The target is a response regulator from Azospirillum.

Target sequence: MQIMIVEDDAVAALSFETILRFHGHEIIGPFSCPSDVFKALQGGIPDLVLMNIDLKGNASGLDCARVLFKRYGIPVVFISGDADKAQLGRDVALGYMPKPMSENTMLSGMHAIEELMQGRTPKHIPAGLEVFQHP

Starting nanobody, numbered sequentially like the target: QVQLVETGGGLVQPGGSLRLSCTASGFTSSSNNMTWYRQAPGKQRELVAVILKSGAWSNYTDSVRGRFTISRDNTKNMVYLQMNSLKPEDTAVYYCNVLGSDSWGQGTQVTVSS

Computed backbone of the complex, before any changes:
């Protein structure tokens, strides 16, 4: 998949990028702020955005995700240490993964998301991943 | 060249229903995440609904949630928008698209008027 990463913690961003590239994903970013996200969209639309809700400064991962969904329909998965904030974006997001997360949790979560994105039903939704359903 | 064809629009009274259909020529819609957008006169095109190619996840803009249902039949290479409890503010040209594409079909006109 072509995955955009929005994460302002440089260590976490590098870790996510390295792990996902090793498993065959194409990475756009990482970006630390929403303005760079919207500039990058002029060059193409990703399959998925991994969005840290708690961006530095006045930036809001929730507001960015709302624009990404409402304007472009792009699936967003939140990454946050604050589950209550992730639930505030339930109306626009595909799902949520908690911080901190192990490499194994990230890989199993991304595998389940990839199964969904590729037209397959995941056999398991791993602990730590929540998929937001909109019946 | 890829073309998207929307059908099923028409004139309907408030409270009525319509079912829009989306077909693709030049590719298989069943291999893609699909969207519906709409554009009212003098307004920007807005997202209405999205469905993953698996059909396992869909989502809606707030103004249509609970009234509209996006669905797909991958054996027929079709995507649908069931529109119930239609309101005058739903009047627009409706477009289907591949998620993230900037190539648009002609759309289908939906008019909700008494």
């Amino acid at each position: 998949m072509q995955i955009m990463i929005v994460e302002d913690d440089a260590v976490a961003a590098l870790s996510f990028e390295t792990i996902l590239r090793f498993h065959g994903h194409e990475i756009i970013g990482p970006f630390s702020c929403p303005s760079d996200v919207f500039k990058a969209l002029q060059g193409g639309i990703p399959d998925l955005v991994l969005m840290n809700i708690d961006l530095k400064g006045n930036a809001s991962g929730l507001d960015c995700a709302r624009v990404l969904f409402k304007r472009y329909g792009i699936p967003v998965v939140f990454i946050s240490g604050d589950a209550d904030k992730a639930q505030l974006g339930r109306d626009v997001a595909l799902g949520y993964m908690p911080k901190p997360m192990s490499e194994n949790t990230m890989l199993s979560g991304m595998h389940a998301i990839e199964e969904l994105m590729q037209g397959r039903t995941p056999k398991h939704i791993p602990a730590g991943l929540e998929v937001f359903q909109h019946p | 060249q890829v073309q998207l064809v929307e059908t099923g629009g028409g004139l309907v009274q408030p409270g009525g229903s319509l079912r829009l259909s989306c077909t693709a020529s030049g590719f298989t819609s069943s291999s893609n995440n699909m969207t519906w957008y709409r554009q009212a006169p003098g307004k920007q095109r807005e997202l209405v609904a999205v469905i993953l190619k698996s059909g396992a996840w869909s989502n809606y803009t707030d103004s249509v949630r609970g009234r509209f249902t996006i669905s797909r039949d991958n054996t027929k290479n079709m995507v649908y928008l069931q529109m119930n409890s239609l309101k005058p503010e739903d009047t627009a040209v409706y477009y289907c698209n591949v998620l993230g594409s900037d190539s648009w079909g002609q759309g289908t006109q939906v008019t909700v008027s008494s």

The structures and binding effects described here are inferred by computation, not observed in experiments.

## Variant 1: positions 52 and 54

Leu52Asp + Ser54Arg is predicted to impair binding. In the starting binder's CDR2, Leu52 rests against target Met117, while Ser54 hydrogen-bonds to the target's Leu116 backbone and touches Gly119. The variant has no reliable placement. Either a charge beside methionine or arginine's bulk could be responsible.

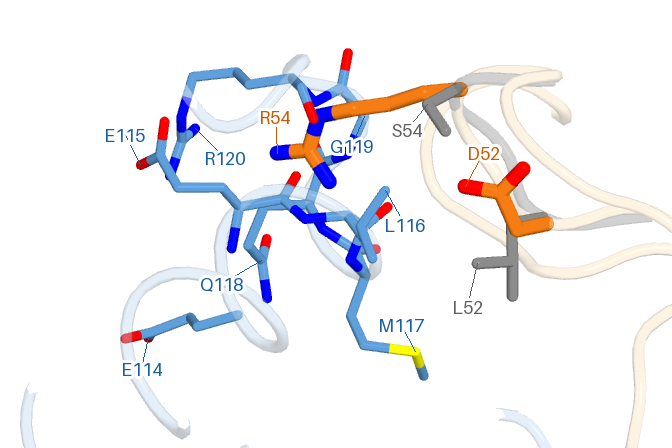
Leu52Asp + Ser54Arg overlaid on the earlier pose near target Leu116, Met117 and Gly119, with old side chains gray, new ones orange and target residues blue. Here and below, any dashes link polar atoms that lie close in one sampled model; the text goes by what most predictions agree on, which may be fewer bonds.

## Variant 2: positions 32 and 33

Against the starting design, Asn32Ser + Asn33Tyr likely wins on binding by a wide margin, and becomes the current lead. Both CDR1 asparagines made little contact. Ser32 now hydrogen-bonds to target Asp47 and touches Met117. Tyr33 lies against target Asp47, Pro75 and Met117 and hydrogen-bonds to the Pro46 backbone. An idle stretch now engages the target, although the two effects cannot be separated here.

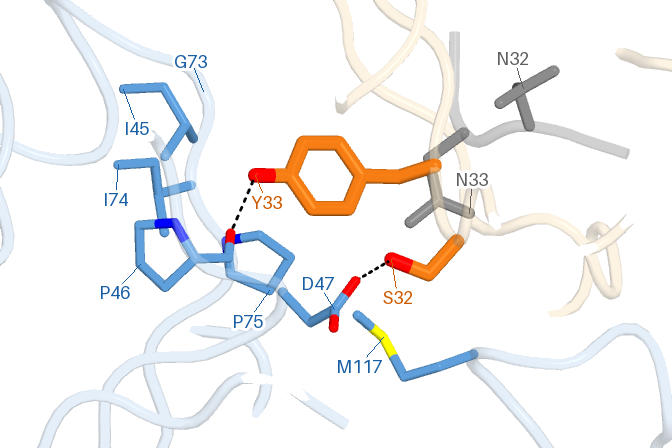
Asn32Ser + Asn33Tyr with target Pro46, Asp47, Pro75 and Met117.

## Variant 3: position 33

Introducing Tyr33Glu sharply decreases predicted affinity. Of tyrosine's target partners, glutamate keeps only Pro75, and binder Ser32 loses its bond to target Asp47. A negative charge near that aspartate is probably unwelcome.

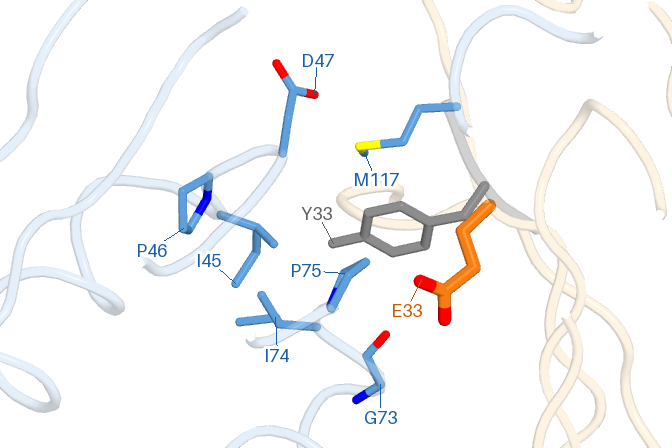
Tyr33Glu with target Pro46, Asp47, Pro75 and Met117.

## Variant 4: position 33

Introduce Tyr33Phe and you get a steep decline in predicted binding. The variant cannot be placed with confidence. Phenylalanine keeps the ring and lacks only the hydroxyl, which suggests that the hydrogen bond to the target's Pro46 backbone matters greatly.

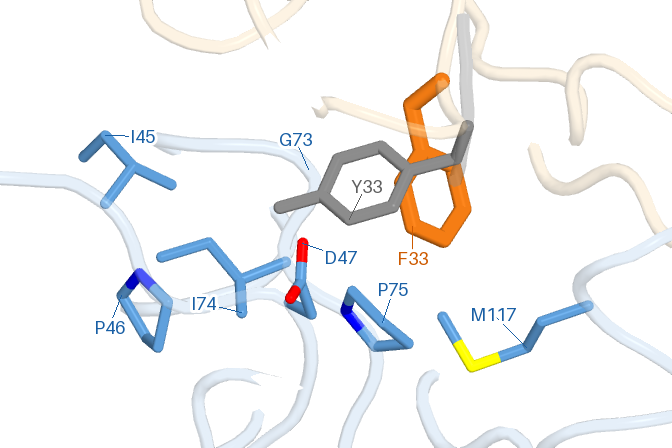
Tyr33Phe beside target Pro46, Asp47 and Pro75.

## Variant 5: positions 29 and 33

The prediction for Ser29Val + Tyr33Trp is severely impaired binding, with no dependable pose. Binder Ser29 had no stable contact to lose, so suspicion falls on tryptophan, which is bulkier than tyrosine and holds its hydrogen-bond donor elsewhere.

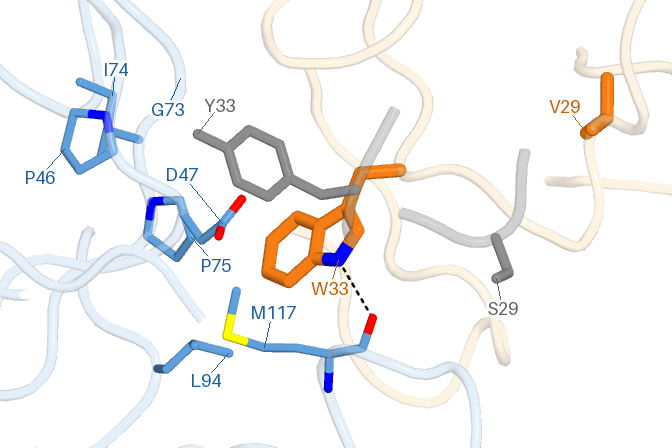
Ser29Val + Tyr33Trp with target Pro46, Asp47, Pro75 and Met117.

## Variant 6: position 32

Against the current lead, Ser32Gly likely loses on binding. Glycine gives up the hydrogen bond to target Asp47 and only grazes Met117. This single swap suggests that serine contributes in its own right, perhaps through its hydroxyl or by limiting loop flexibility.

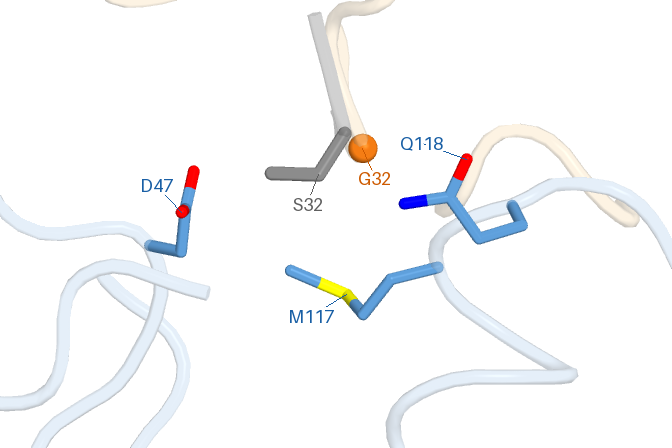
Ser32Gly with target Asp47, Met117 and Gln118.

## Variant 7: positions 30 and 33

Introducing Ser30Gly + Tyr33Trp greatly lowers expected affinity and leaves the pose uncertain. Binder Ser30 had no lasting target contact. Tryptophan has now fared badly with two different partners, making it the likelier cause, though it is not tested alone.

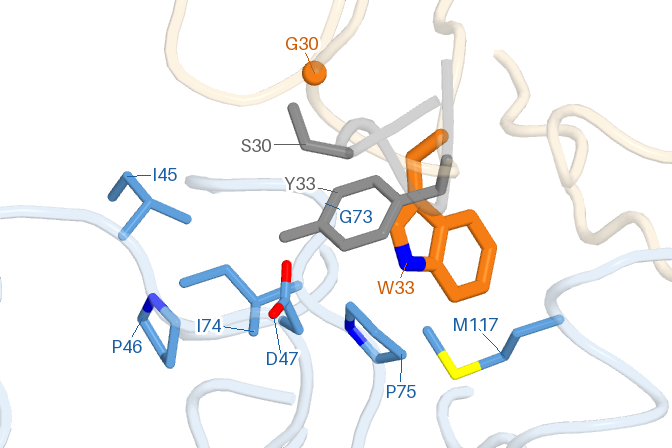
Ser30Gly + Tyr33Trp with target Ile45, Pro46, Asp47 and Pro75.

## Variant 8: position 59

Swap in Asn59Tyr and the result is a large drop in predicted binding. Asn59, in the binder's CDR2, touches target Phe69 and His134 and hydrogen-bonds to both His134 and the Asp91 backbone. With tyrosine, no convincing pose emerges. The ring may be too large to reproduce these short polar links.

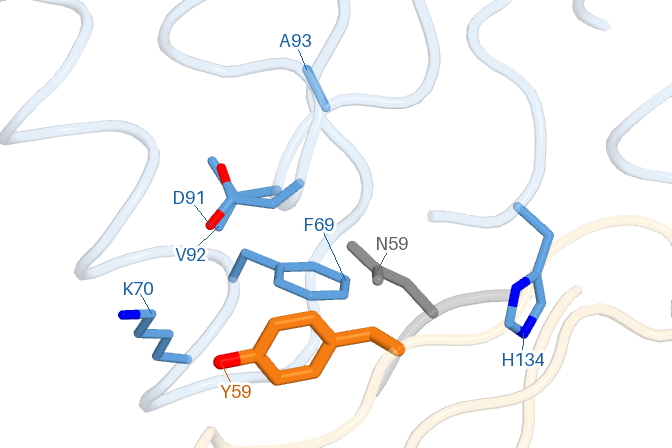
Asn59Tyr with target Phe69, Asp91 and His134.

## Variant 9: position 99

Leu99His is computed to improve binding and joins the current lead. In the binder's CDR3, leucine simply sat against target Ile45, Pro46 and Asp47. Histidine keeps that packing and adds hydrogen bonds to Asp47 and the backbones of Ile45 and Pro46. Its ring nitrogens plausibly satisfy polar groups that leucine could only cover.

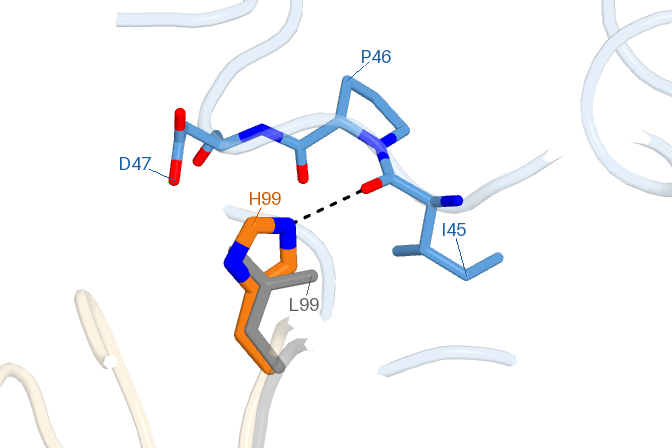
Leu99His with target Ile45, Pro46 and Asp47.

## Variant 10: position 31

Against the current lead, Ser31Asp likely wins on binding and is carried forward. Serine only brushed target Met117, and aspartate makes no consistent contact, so its own contacts do not explain the gain. The effect may be indirect: binder Ser30 now hydrogen-bonds to target Asp47, and binder Leu52 and Ser54 gain packing against target Leu94 and Arg120, respectively.

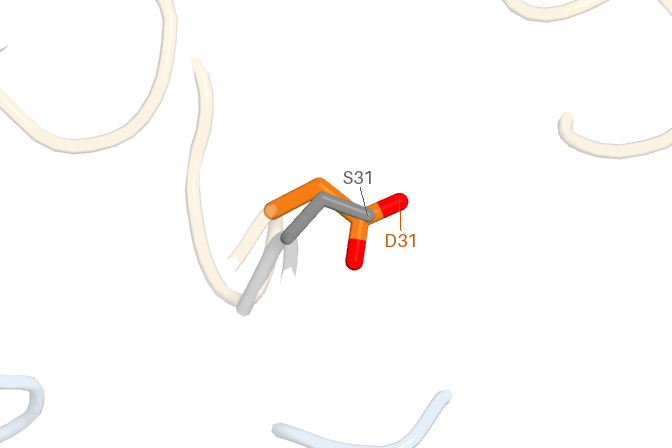
Ser31Asp, with no target residue close enough to draw.

## Variant 11: positions 32 and 33

Introducing Ser32Thr + Tyr33Pro cuts predicted affinity drastically, and no trustworthy pose remains. The original pair hydrogen-bonded to target Asp47 and the Pro46 backbone. Threonine retains a hydroxyl, but proline lacks tyrosine's reach and constrains the loop, making it the more plausible culprit.

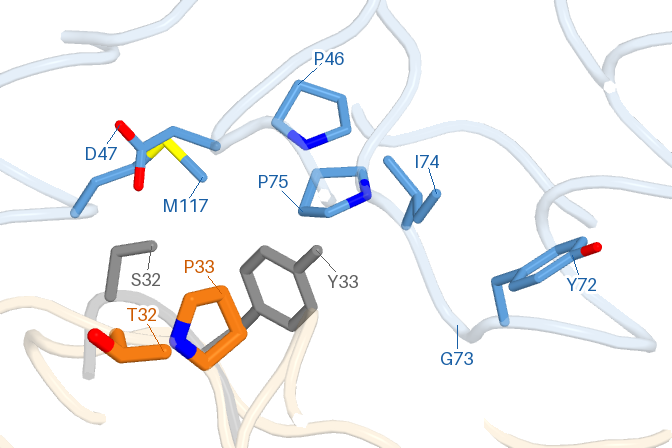
Ser32Thr + Tyr33Pro overlaid on the earlier pose near target Pro46, Asp47 and Met117.

## Variant 12: positions 35 and 52

Introduce Thr35Ile + Leu52Gly and expected binding falls steeply, with the placement unresolved. Binder Thr35 hardly reached target Gly73, whereas Leu52 nestled among target Pro75, Leu94, Leu116 and Met117. Glycine would leave that hydrophobic patch unfilled, although isoleucine may also contribute.

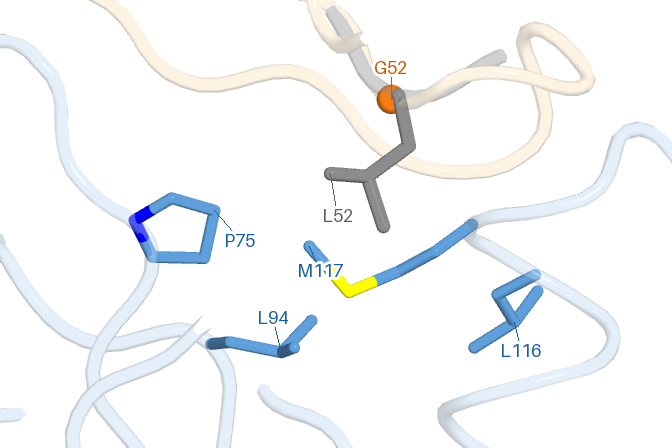
Leu52Gly overlaid on the earlier pose with target Pro75, Leu94, Leu116 and Met117.

## Variant 13: position 33

The prediction for Tyr33Val is much weaker binding. Tyrosine spanned target Pro46, Asp47, Ile74, Pro75 and Met117, but valine reaches only Pro75. Binder Ser30 and Ser32 also lose their bonds to target Asp47, suggesting that tyrosine helps position its neighbors.

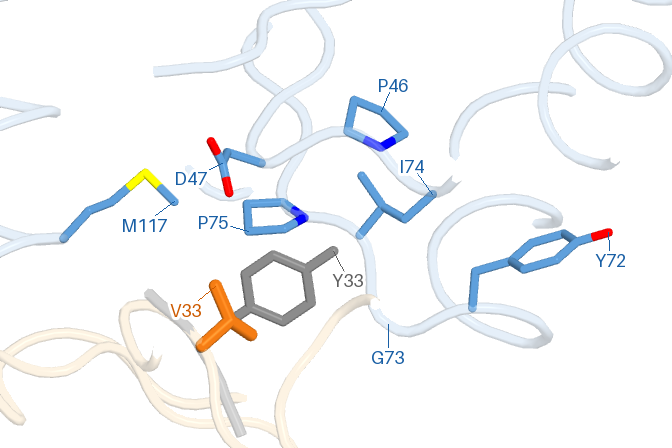
Tyr33Val with target Pro46, Asp47, Ile74, Pro75 and Met117.

## Variant 14: positions 35 and 57

Against the current lead, Thr35Asp + Trp57Gly likely loses heavily on binding and yields no credible pose. Trp57, in the binder's CDR2, covered target Ala93, Leu94 and His134 and hydrogen-bonded to the Phe132 backbone. Removing that broad ring is probably costly, but the new charge at binder position 35 could also hurt.

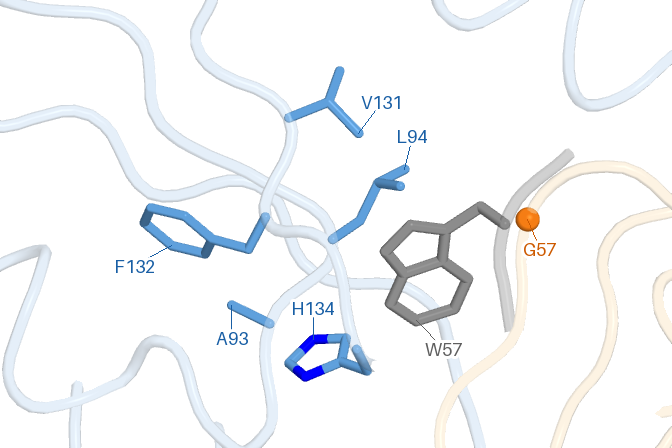
Trp57Gly overlaid on the earlier pose with target Ala93, Leu94, Phe132 and His134.

## Variant 15: positions 35 and 100

Introducing Thr35Pro + Gly100Ala leaves predicted affinity about the same, so the current lead stays. Binder Thr35 and Gly100 only skimmed target Gly73 and Ile45, respectively, and neither replacement holds a contact. Both positions appear peripheral. A new backbone hydrogen bond between binder Leu47 and target Lys70 brings no evident net gain.

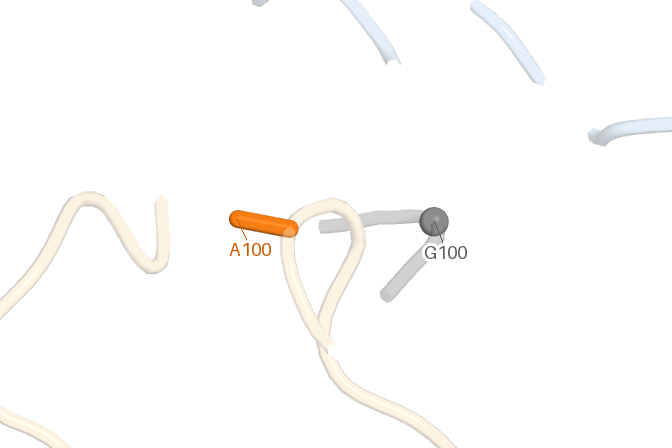
Gly100Ala, with the old binder overlaid on the new pose and no target residue close enough to draw.

## Variant 16: position 33

Swap in Tyr33Ile and predicted binding declines. Isoleucine retains packing against target Asp47, Pro75 and Met117, which may be why it costs less than valine. It cannot hydrogen-bond to the target's Pro46 backbone, however, and binder Ser30 and Ser32 again release target Asp47. Why it suffers less than phenylalanine, which also lacks the hydroxyl, is unclear.

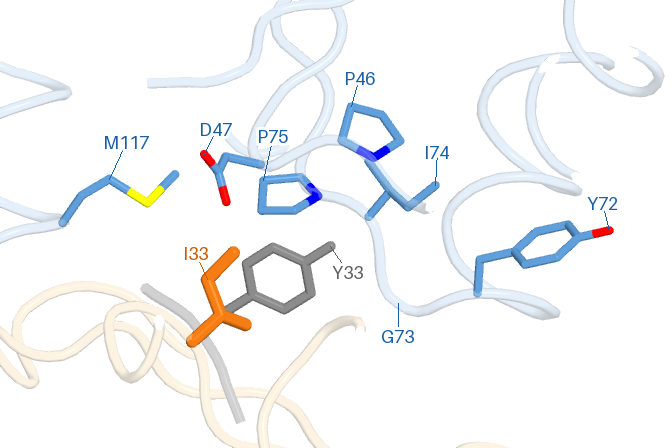
Tyr33Ile with target Pro46, Asp47, Pro75 and Met117.

## Variant 17: position 59

Asn59Ser is predicted to weaken binding. Serine still touches target Phe69 and hydrogen-bonds to the Asp91 backbone, but it loses His134. Binder Trp57 also trades target Phe132 and His134 for new contacts with Pro75 and the Ala93 backbone. Asparagine seems the right length to bridge target Asp91 and His134.

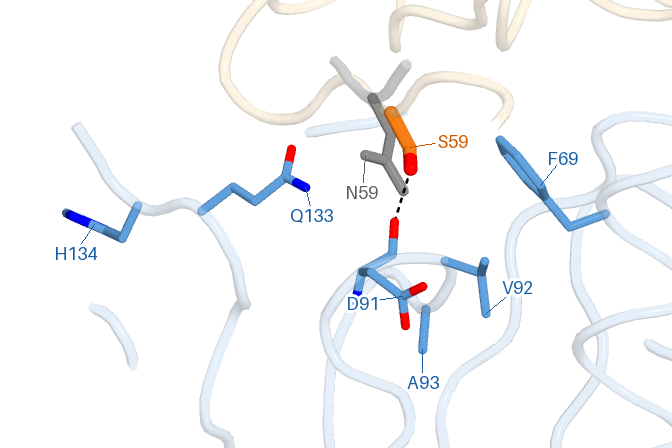
Asn59Ser with target Phe69, Asp91 and His134.

## What this target wants

The best design carries Ser31Asp + Asn32Ser + Asn33Tyr + Leu99His. Its modelled interface is confident, and it is predicted to bind far better than the starting nanobody.

Final sequence: QVQLVETGGGLVQPGGSLRLSCTASGFTSSDSYMTWYRQAPGKQRELVAVILKSGAWSNYTDSVRGRFTISRDNTKNMVYLQMNSLKPEDTAVYYCNVHGSDSWGQGTQVTVSS

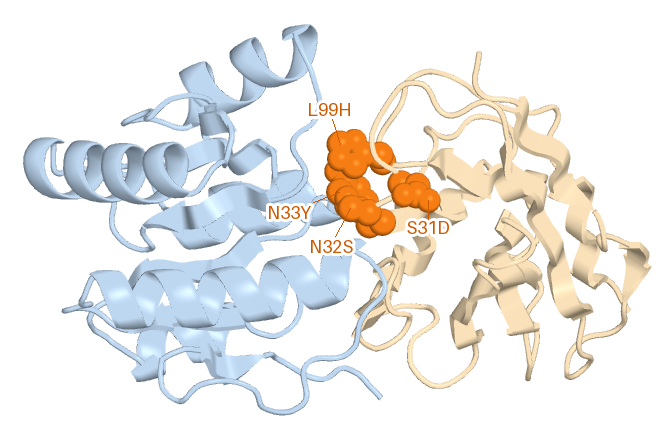
The final complex, with the target pale blue, the binder pale orange and side chains that differ from the start as orange spheres.

The predictions favor surrounding target Pro46 and Asp47 with side chains that both pack and donate hydrogen bonds. Binder position 33 wants tyrosine, whose ring and hydroxyl together outperform every alternative tried. Serine at 32 and histidine at 99 join Ser30 in bonding to target Asp47. Aspartate is favored at binder position 31, apparently indirectly.

In CDR2, the predictions favor the mid-sized polar Asn59 between target Asp91 and His134. They also support keeping hydrophobic Leu52 against target Leu94 and Met117, small Ser54 at the Leu116 backbone, and broad Trp57 over Ala93 and His134, though these three change only in paired swaps. The unvaried framework residues Tyr37 and Leu47 add contacts along target residues 69 to 73.

The changes to avoid are replacing binder Tyr33, removing the Ser32 side chain, and making position 59 bulkier or shorter. On less direct evidence, the predictions also discourage charged residues at binder positions 52 and 54, and glycine at 52 or 57.